# Editing a minibinder against an ArsR/SmtB family transcription factor

The starting design was a 63-residue minibinder that laid two helices against its target, a metalloregulator of the ArsR/SmtB family of transcription factors. Every structure and binding effect described here was computed, not measured.

Target sequence: MQFNRMITFYKAMGDPTRLRIVALLRDQKLHGQAIAGKLGLKPPTITHHIDKLREAGLIRESRVKNTIYFSLEKKVLEGQAKALLSFGKGKPSMLPEVTEEERVKILDAFFNADGSLKTIPAQRKKRMVVMAQLVKGLKYGKAYSEKEISTYLRKFYADYATLRRELIVYQFMYRKNSIYEMNPPELWG

Starting design: MTPEERRRRITAAYLREATIALANILEILIEAGDPDPVPLEELQQNLRRLRYYNDRAAEVLAQ

Computed backbone of the complex, before any changes:
């Protein structure tokens, strides 16, 4: 698999204007002035975005007399997305393998009866079990401010800042532009 | 697992999330119809996810 090609492809798709162009071209071909008119943008701006889409292989040109029409390479888009979505299916987790019996023993050892955390485990295996437990109250797809995630973690441990950093270090969550969000479970650990 | 194998698996996982975000964006844009309540917050969230996970994949791959 060519990860560099996928990264370039998604870079081209990571722009609101280019995505609107892709949507316009889904079932039709249009020349540049038509695209510009439909989006309320100037022709040089459309030319810039078309060039980026062409470099990514997403746009095909055809000439009718003196006019160039653009159409979407839909099968290219679908093929690359499908191939990558199937790549990670059934892949092992980054988390260490732990039996349910081991997990229960670890949780009993490190959590108080009230659900608070006694201490952060030194051993990575146990730490991963503890971190996975801590995030169960967080929602996938929800954005949390730093205050929100800190308030949540404070319920478990007085040094919630250390917990917050550990969640980022071990990829249970990510932070961008002061927003915290859950990572998918295959990234944890 | 070797560090190189770990990096490759992390890169693929980031790109899979980017792919999911893109699929969601395209579904939203394609289904935005005539009456057109485009779910702008959902669209913006998926665009943010696409950019984030793709950037993370690029960073990991460059290591």
């Amino acid at each position: 698999m060519q990860f560099n090609r996928m990264i370039t492809f998604y870079k081209a798709m990571g722009d609101p204007t280019r995505l609107r162009i892709v949507a316009l071209l889904r079932d039709q071909k249009l020349h540049g002035q038509a695209i510009a008119g439909k989006l309320g943008l100037k022709p040089p701006t459309i030319t810039h975005h078309i060039d980026k889409l062409r470099e990514a292989g997403l746009i095909r040109e055809s000439r009718v007399k003196n006019t160039i029409y653009f159409s979407l390479e839909k099968k290219v888009l679908e093929g690359q997305a499908k191939a990558l979505l199937s790549f990670g299916k059934g892949k092992p987790s980054m988390l260490p393998e732990v039996t349910e019996e081991e997990r229960v023993k670890i949780l009993d050892a490190f959590f108080n009866a009230d659900g608070s955390l006694k201490t952060i485990p030194a051993q990575r295996k146990k730490r991963m079990v503890v971190m996975a437990q801590l995030v169960k109250g967080l929602k996938y797809g929800k954005a949390y401010s730093e205050k929100e995630i800190s308030t949540y973690l404070r319920k478990f441990y007085a040094d919630y800042a250390t917990l917050r950093r550990e969640l980022i270090v071990y990829q249970f969550m990510y932070r961008k532009n002061s927003i915290y969000e859950m990572n998918p479970p295959e990234l944890w650990g | 697992m070797t560090p190189e194998e770990r990096r490759r698996r992390i890169t693929a996982a980031y790109l899979r999330e980017a792919t999911i975000a893109l699929a969601n964006i395209l579904e939203i844009l394609i289904e935005a119809g005539d009456p057109d309540p485009v779910p702008l917050e959902e669209l913006q969230q998926n665009l943010r996810r696409l950019r984030y996970y793709n950037d993370r994949a690029a960073e990991v791959l460059a290591q």

The binder's first helix set L15 among the target's F3, M6, I7, Y10 and L84, while neighbouring R16 formed a salt bridge with target E186. From the second helix, L50, N54 and L61 lined the target's N-terminal helical stretch, and R48 and R49 paired with E181 on a target strand. Each trial edited the best design so far, called the template.

1. Were the binder to take on L15Y/A58Y, the predicted result would be a large loss of binding. Binder L15 had filled the hydrophobic patch around target I7, and A58 had met that isoleucine from the second helix. The variant could not be placed reliably on the target. Two tyrosines may have overcrowded the patch, though neither can be blamed alone. The starting design remained the template.

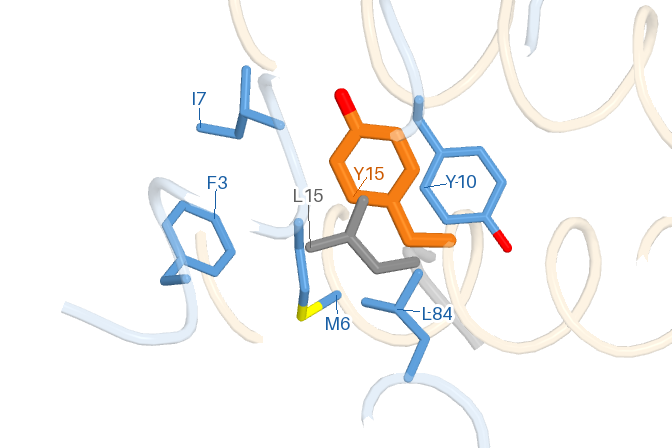
L15Y, with the old side chain in gray, the new one in orange, and target F3, M6, I7, Y10 and L84 in blue. Only one of the repeated predictions is pictured each time, with dashes for its possible hydrogen bonds; a bond that most other predictions lack is treated as absent in the text.

2. D55E, applied to the template, yielded a far looser predicted binder. D55, on the binder's second helix, had made no consistent contact with the target, and the variant gave no dependable arrangement to inspect. Glutamate keeps the charge and adds only a methylene group, so the contacts do not explain the loss. The edit was dropped.

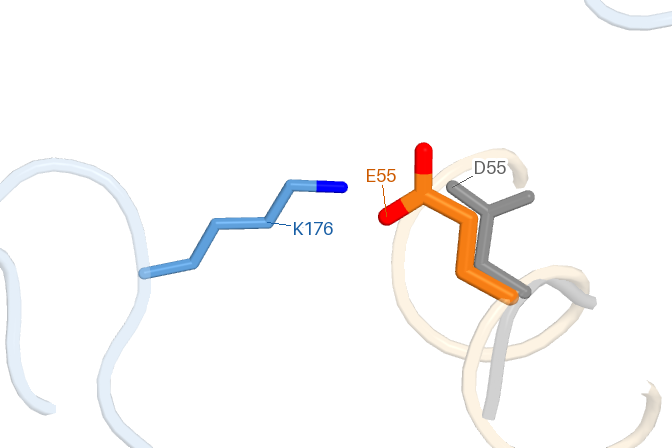
D55E near target K176, with the variant laid onto the earlier design's pose.

3. For the modelled complex, L50Q/A57G was a strongly affinity-reducing change. On the binder's second helix, L50 had rested against target Y10 and M13, and A57 against target I7. The variant's position was uncertain. Glutamine brings a polar amide to a nonpolar contact, while glycine removes a methyl group and tends to destabilize helices, so either could have contributed. Neither was kept.

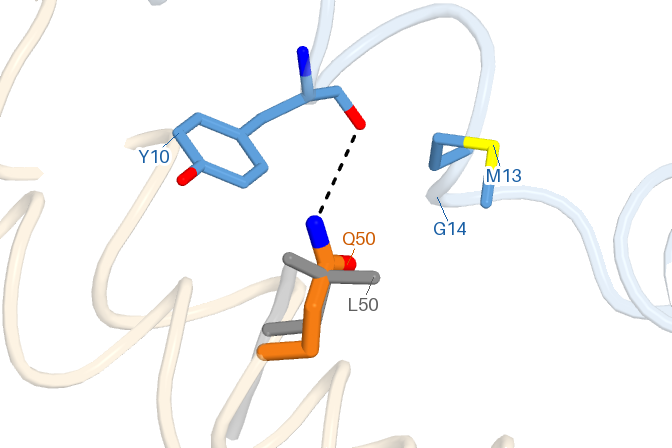
L50Q beside target Y10, M13 and G14.

4. As for R9F/I30F, the binder ended up with better predicted binding. In its first helix, R9 had only grazed target P92, S93 and M94, whereas F9 settled against target K91, M94 and L187. The ring plausibly suited those long carbon side chains, and it removed a positive charge near the lysine. Binder F30 leaned on target R26, as I30 had, and binder R49 lost its salt bridge to target E181. The contacts pointed toward position 9, but the edits were not tested separately. Both entered the template.

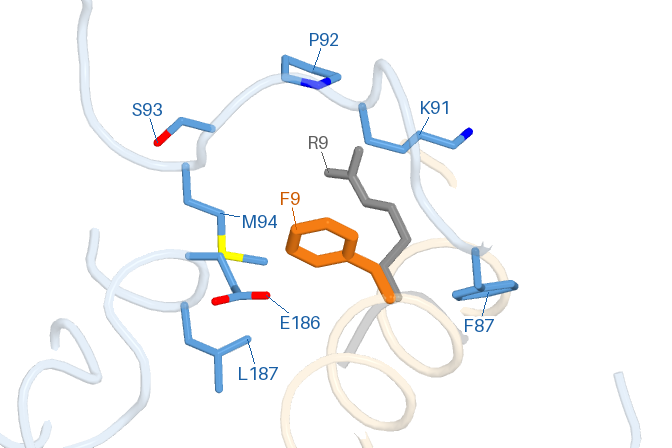
R9F among target residues including K91, M94 and L187.

5. Relative to the template, F9W/R48N seemed to leave predicted complex formation about the same. Binder W9 still touched target K91 but exchanged M94 and L187 for E186. On the second helix, N48 gave up the salt bridge to target E181 and lay against target K176. Binder R49 took over that bridge, which may have cushioned the loss. The template was unchanged.

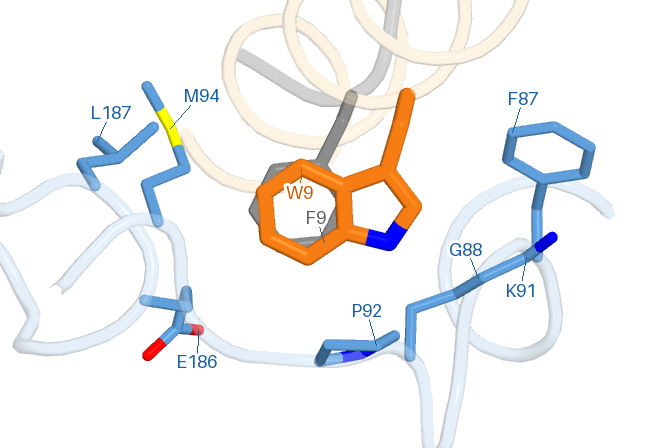
F9W with target residues including K91, M94, E186 and L187.

6. A note on P35S: it left predicted affinity essentially as it was. P35, in the loop between the binder's helices, had hydrogen-bonded through its backbone to target R20, while S35 held no lasting contact. That bond apparently contributed little, and the template kept its proline.

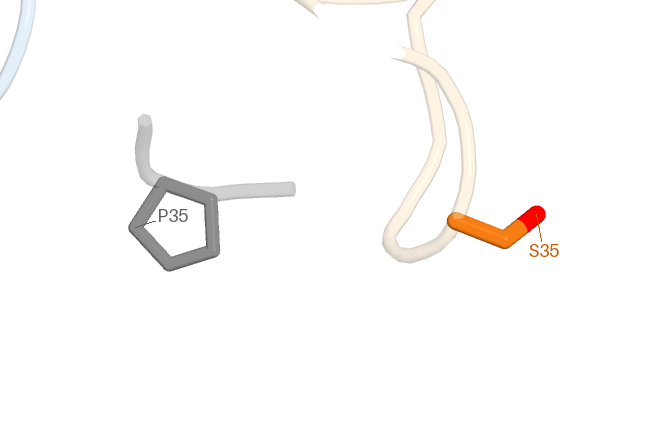
P35S, with the old binder laid onto the new pose and no target residue close enough to draw.

7. Were the template to take on L15F/Y52H, the expected result would be a loss of binding. Binder F15 kept leucine's neighbours and added a backbone hydrogen bond to target Y10, and H52, on the second helix, still met target Y174 and E181. However, binder A12, L22 and A57 lost touch with target F3, Y10 and I7, respectively. The ring at 15 may have propped the surfaces apart, although the histidine could also have mattered. Both edits were discarded.

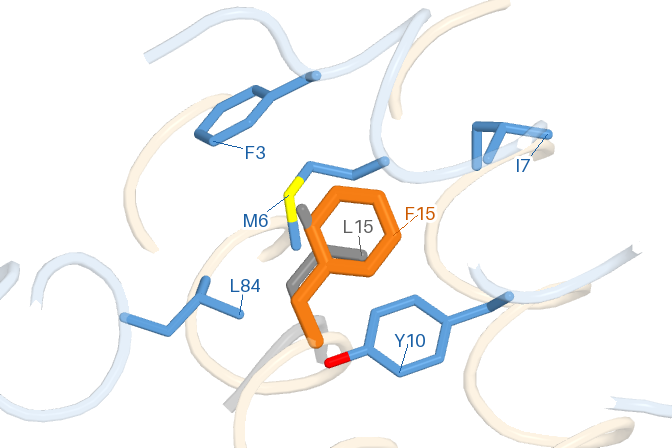
L15F amid target F3, M6, I7, Y10 and L84.

8. E17M/N54A, applied to the template, yielded a looser binder in the predictions. On the first helix, M17 removed a negative charge near target E186 and touched target Y140 as well as P184. On the second, A54 still reached target Y10 but lost asparagine's contact with target I7, including a hydrogen bond to its backbone. The bridge from binder R48 to target E181 also disappeared. Those losses may have outweighed any relief from repulsion, and the pair was set aside.

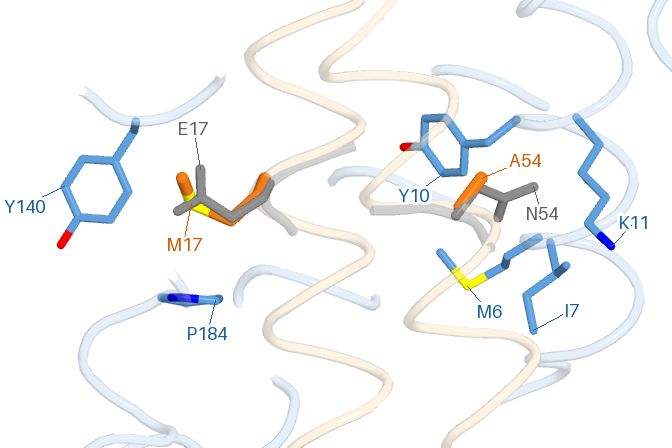
N54A and E17M with target residues including I7, Y10, Y140 and P184.

9. For the binder in complex with the target, R16Q/L50T was computed to be a sharply affinity-reducing change. Binder R16 had both bridged to target E186 and hydrogen-bonded to the backbone of target F87, while L50 had covered target Y10 and M13. No trustworthy placement emerged. Glutamine lacks arginine's charge, and threonine is shorter and more polar than leucine, so both helices may have lost a foothold. The template stood.

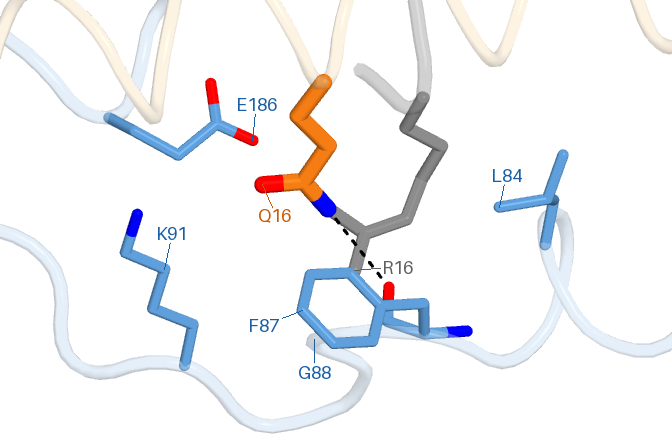
R16Q near target residues including F87 and E186.

10. As for R16W/R48M, the binder ended up binding worse in the model. Binder W16 lay against target G88 and K91 in place of arginine's polar links to F87 and E186. Binder M48 lost the bridge to target E181 and found no regular partner. The new packing probably could not repay the missing charge pairs, and neither edit was retained.

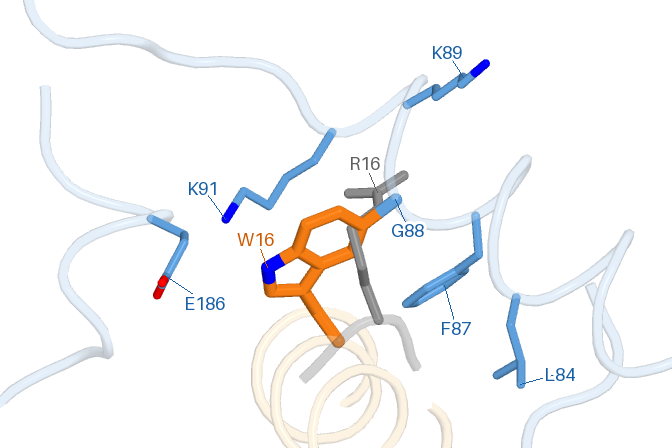
R16W alongside target residues including F87, G88, K91 and E186.

11. Relative to the template, L50I/E59G seemed to disfavor the modelled complex. Binder I50 only brushed target Y10, M13 and G14, suggesting that leucine's shape mattered as well as its hydrophobicity. Farther along the second helix, G59 lost glutamate's hydrogen bond to target Y174 and salt bridge with target K176. Either loss could account for the result, and the pair was rejected.

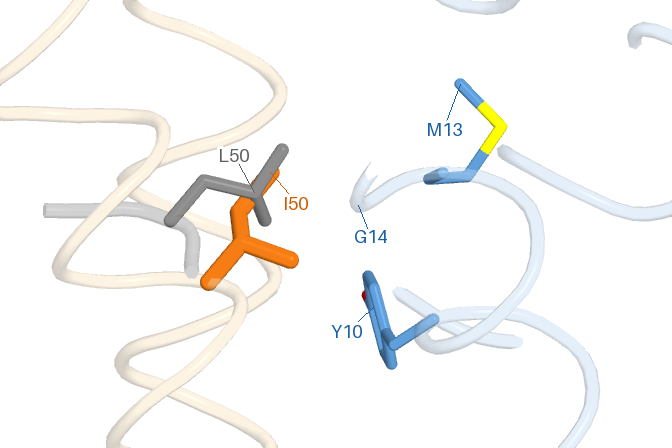
L50I next to target Y10, M13 and G14.

12. A note on R16W/N54L: it greatly weakened predicted affinity. The variant had no well-defined position on the target. Binder R16 and N54 had hydrogen-bonded to the target backbone at F87 and I7, respectively. Leucine's side chain cannot make such a bond, and tryptophan cannot form arginine's salt bridge with target E186. Removing polar anchors from both helices is a plausible cause. Neither edit was carried forward.

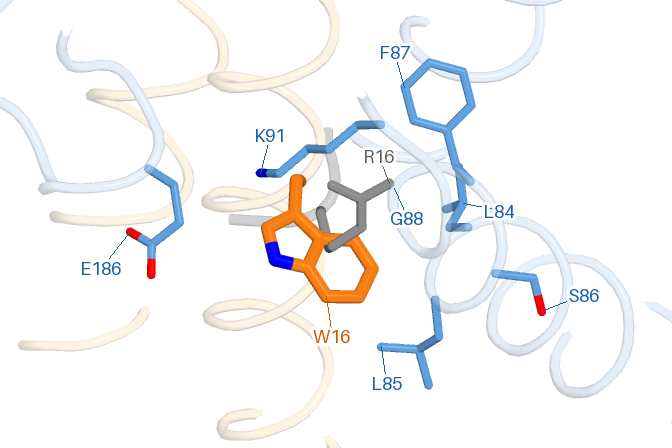
R16W with target residues including L84, L85, F87 and E186.

13. Were the binder to take on L61R, the computed result would be a large loss of binding. Near the end of the second helix, L61 had nestled against target F3, N4 and I7. With arginine there, the complex could not be modelled with confidence. This edit stood alone, and the likeliest reading is that a long, charged side chain fitted poorly on a mostly nonpolar patch. Leucine stayed.

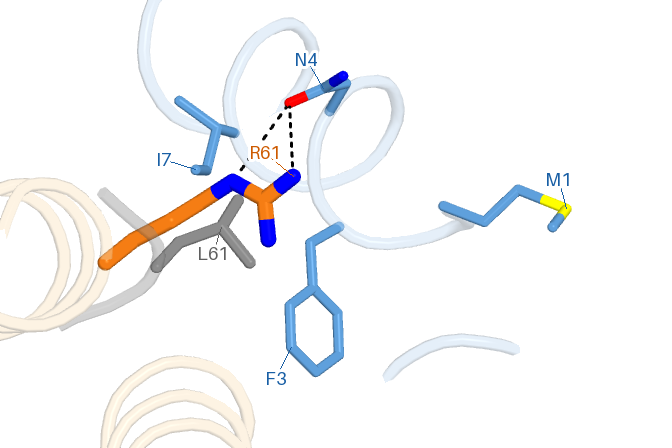
L61R beside target M1, F3, N4 and I7.

14. A23N/L43Y, applied to the template, yielded a tighter predicted binder. Neither original residue had consistently touched the target. N23, on the binder's first helix, now skimmed target A81 and L85, and Y43, on the second, just reached target P16 and L19. The larger side chains may have extended the interface, but such faint contacts do not fully explain the gain or single out either edit. Both joined the template.

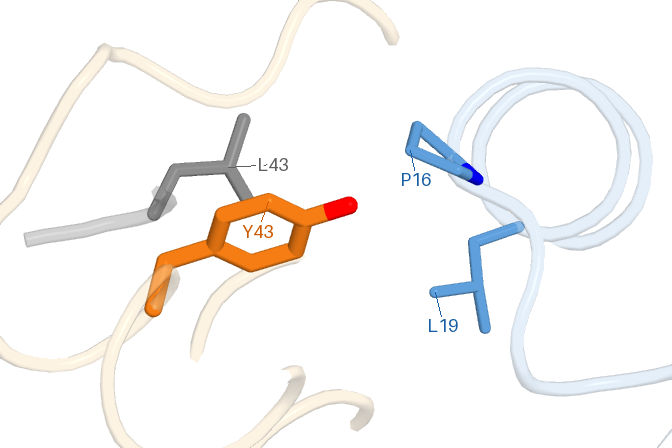
L43Y near target P16 and L19.

15. For the modelled complex, R8E/R51Q was a roughly affinity-neutral change. Position 8, on the binder's first helix, stayed against target F3 despite the reversed charge. On the second helix, Q51 preserved arginine's hydrogen bond to the backbone of target G14 and added packing against G14 and K176, while binder E17 lost a hydrogen bond to target Y140. Neither positive charge appeared essential, but the template stayed as it was.

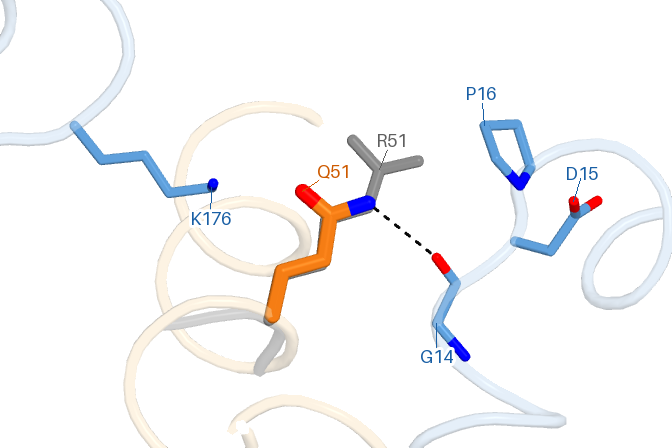
R51Q with target G14, D15, P16 and K176.

16. As for A13V, the binder ended up binding better in the predictions. A13, on the first helix, had touched only target L187, whereas valine also reached F87 and E186. Binder F9 gained contact with target E186, and binder E17 no longer sat close to that like charge. Valine's extra methyl groups probably filled spare room at the interface. The edit was carried forward.

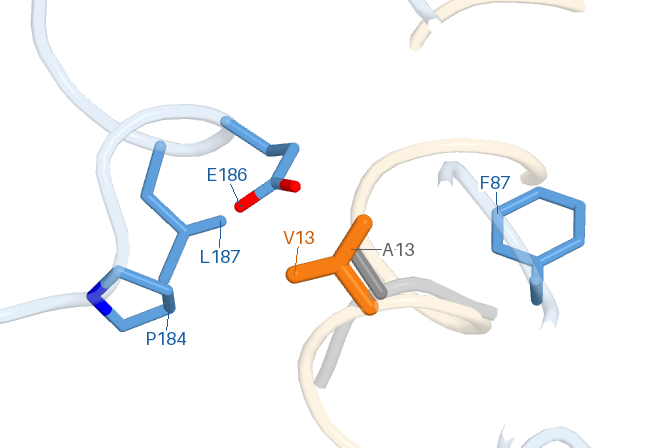
A13V among target F87, P184, E186 and L187.

The best design overall carried R9F/A13V/A23N/I30F/L43Y. It was predicted to bind far better than the start, with a confidently modelled interface. In that complex, binder N23 hydrogen-bonded to the backbone of target A81, and Y43 rested on target L19.

Final design: MTPEERRRFITAVYLREATIALNNILEILFEAGDPDPVPLEEYQQNLRRLRYYNDRAAEVLAQ

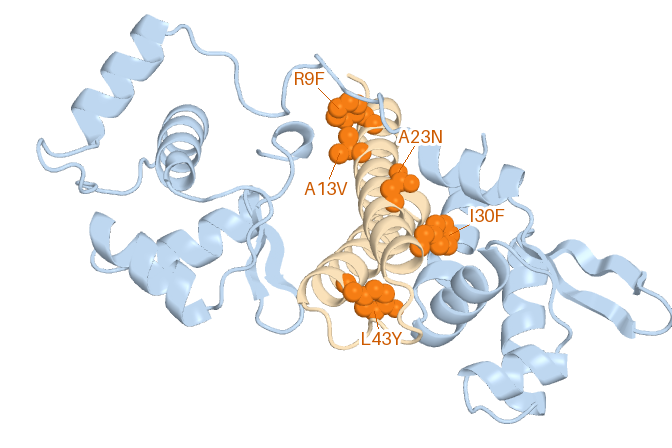
The whole final complex, with the target in pale blue, the binder in pale orange, and side chains that differ from the start as orange spheres.

Against this target, the predictions favored closely fitted nonpolar side chains along F3, I7, Y10 and M13, supplied by binder L15, L50 and L61. They also favored keeping the polar groups around that core: binder R16 for target E186 and the F87 backbone, N54 for the target's I7 backbone, and an arginine at 48 or 49 for target E181. Of these positions, only 61 was edited alone, so the other preferences are inferred from pairs.

Predicted gains came from enlarging residues at the margins: valine at binder position 13, phenylalanines at 9 and 30 together, and N23 with Y43. The predictions argued against arginine at 61 and, for unclear reasons, glutamate at 55. They also disfavored variants with aromatic rings at 15, polar or beta-branched residues at 50, nonpolar replacements at 16 or 54, or glycine in the second helix.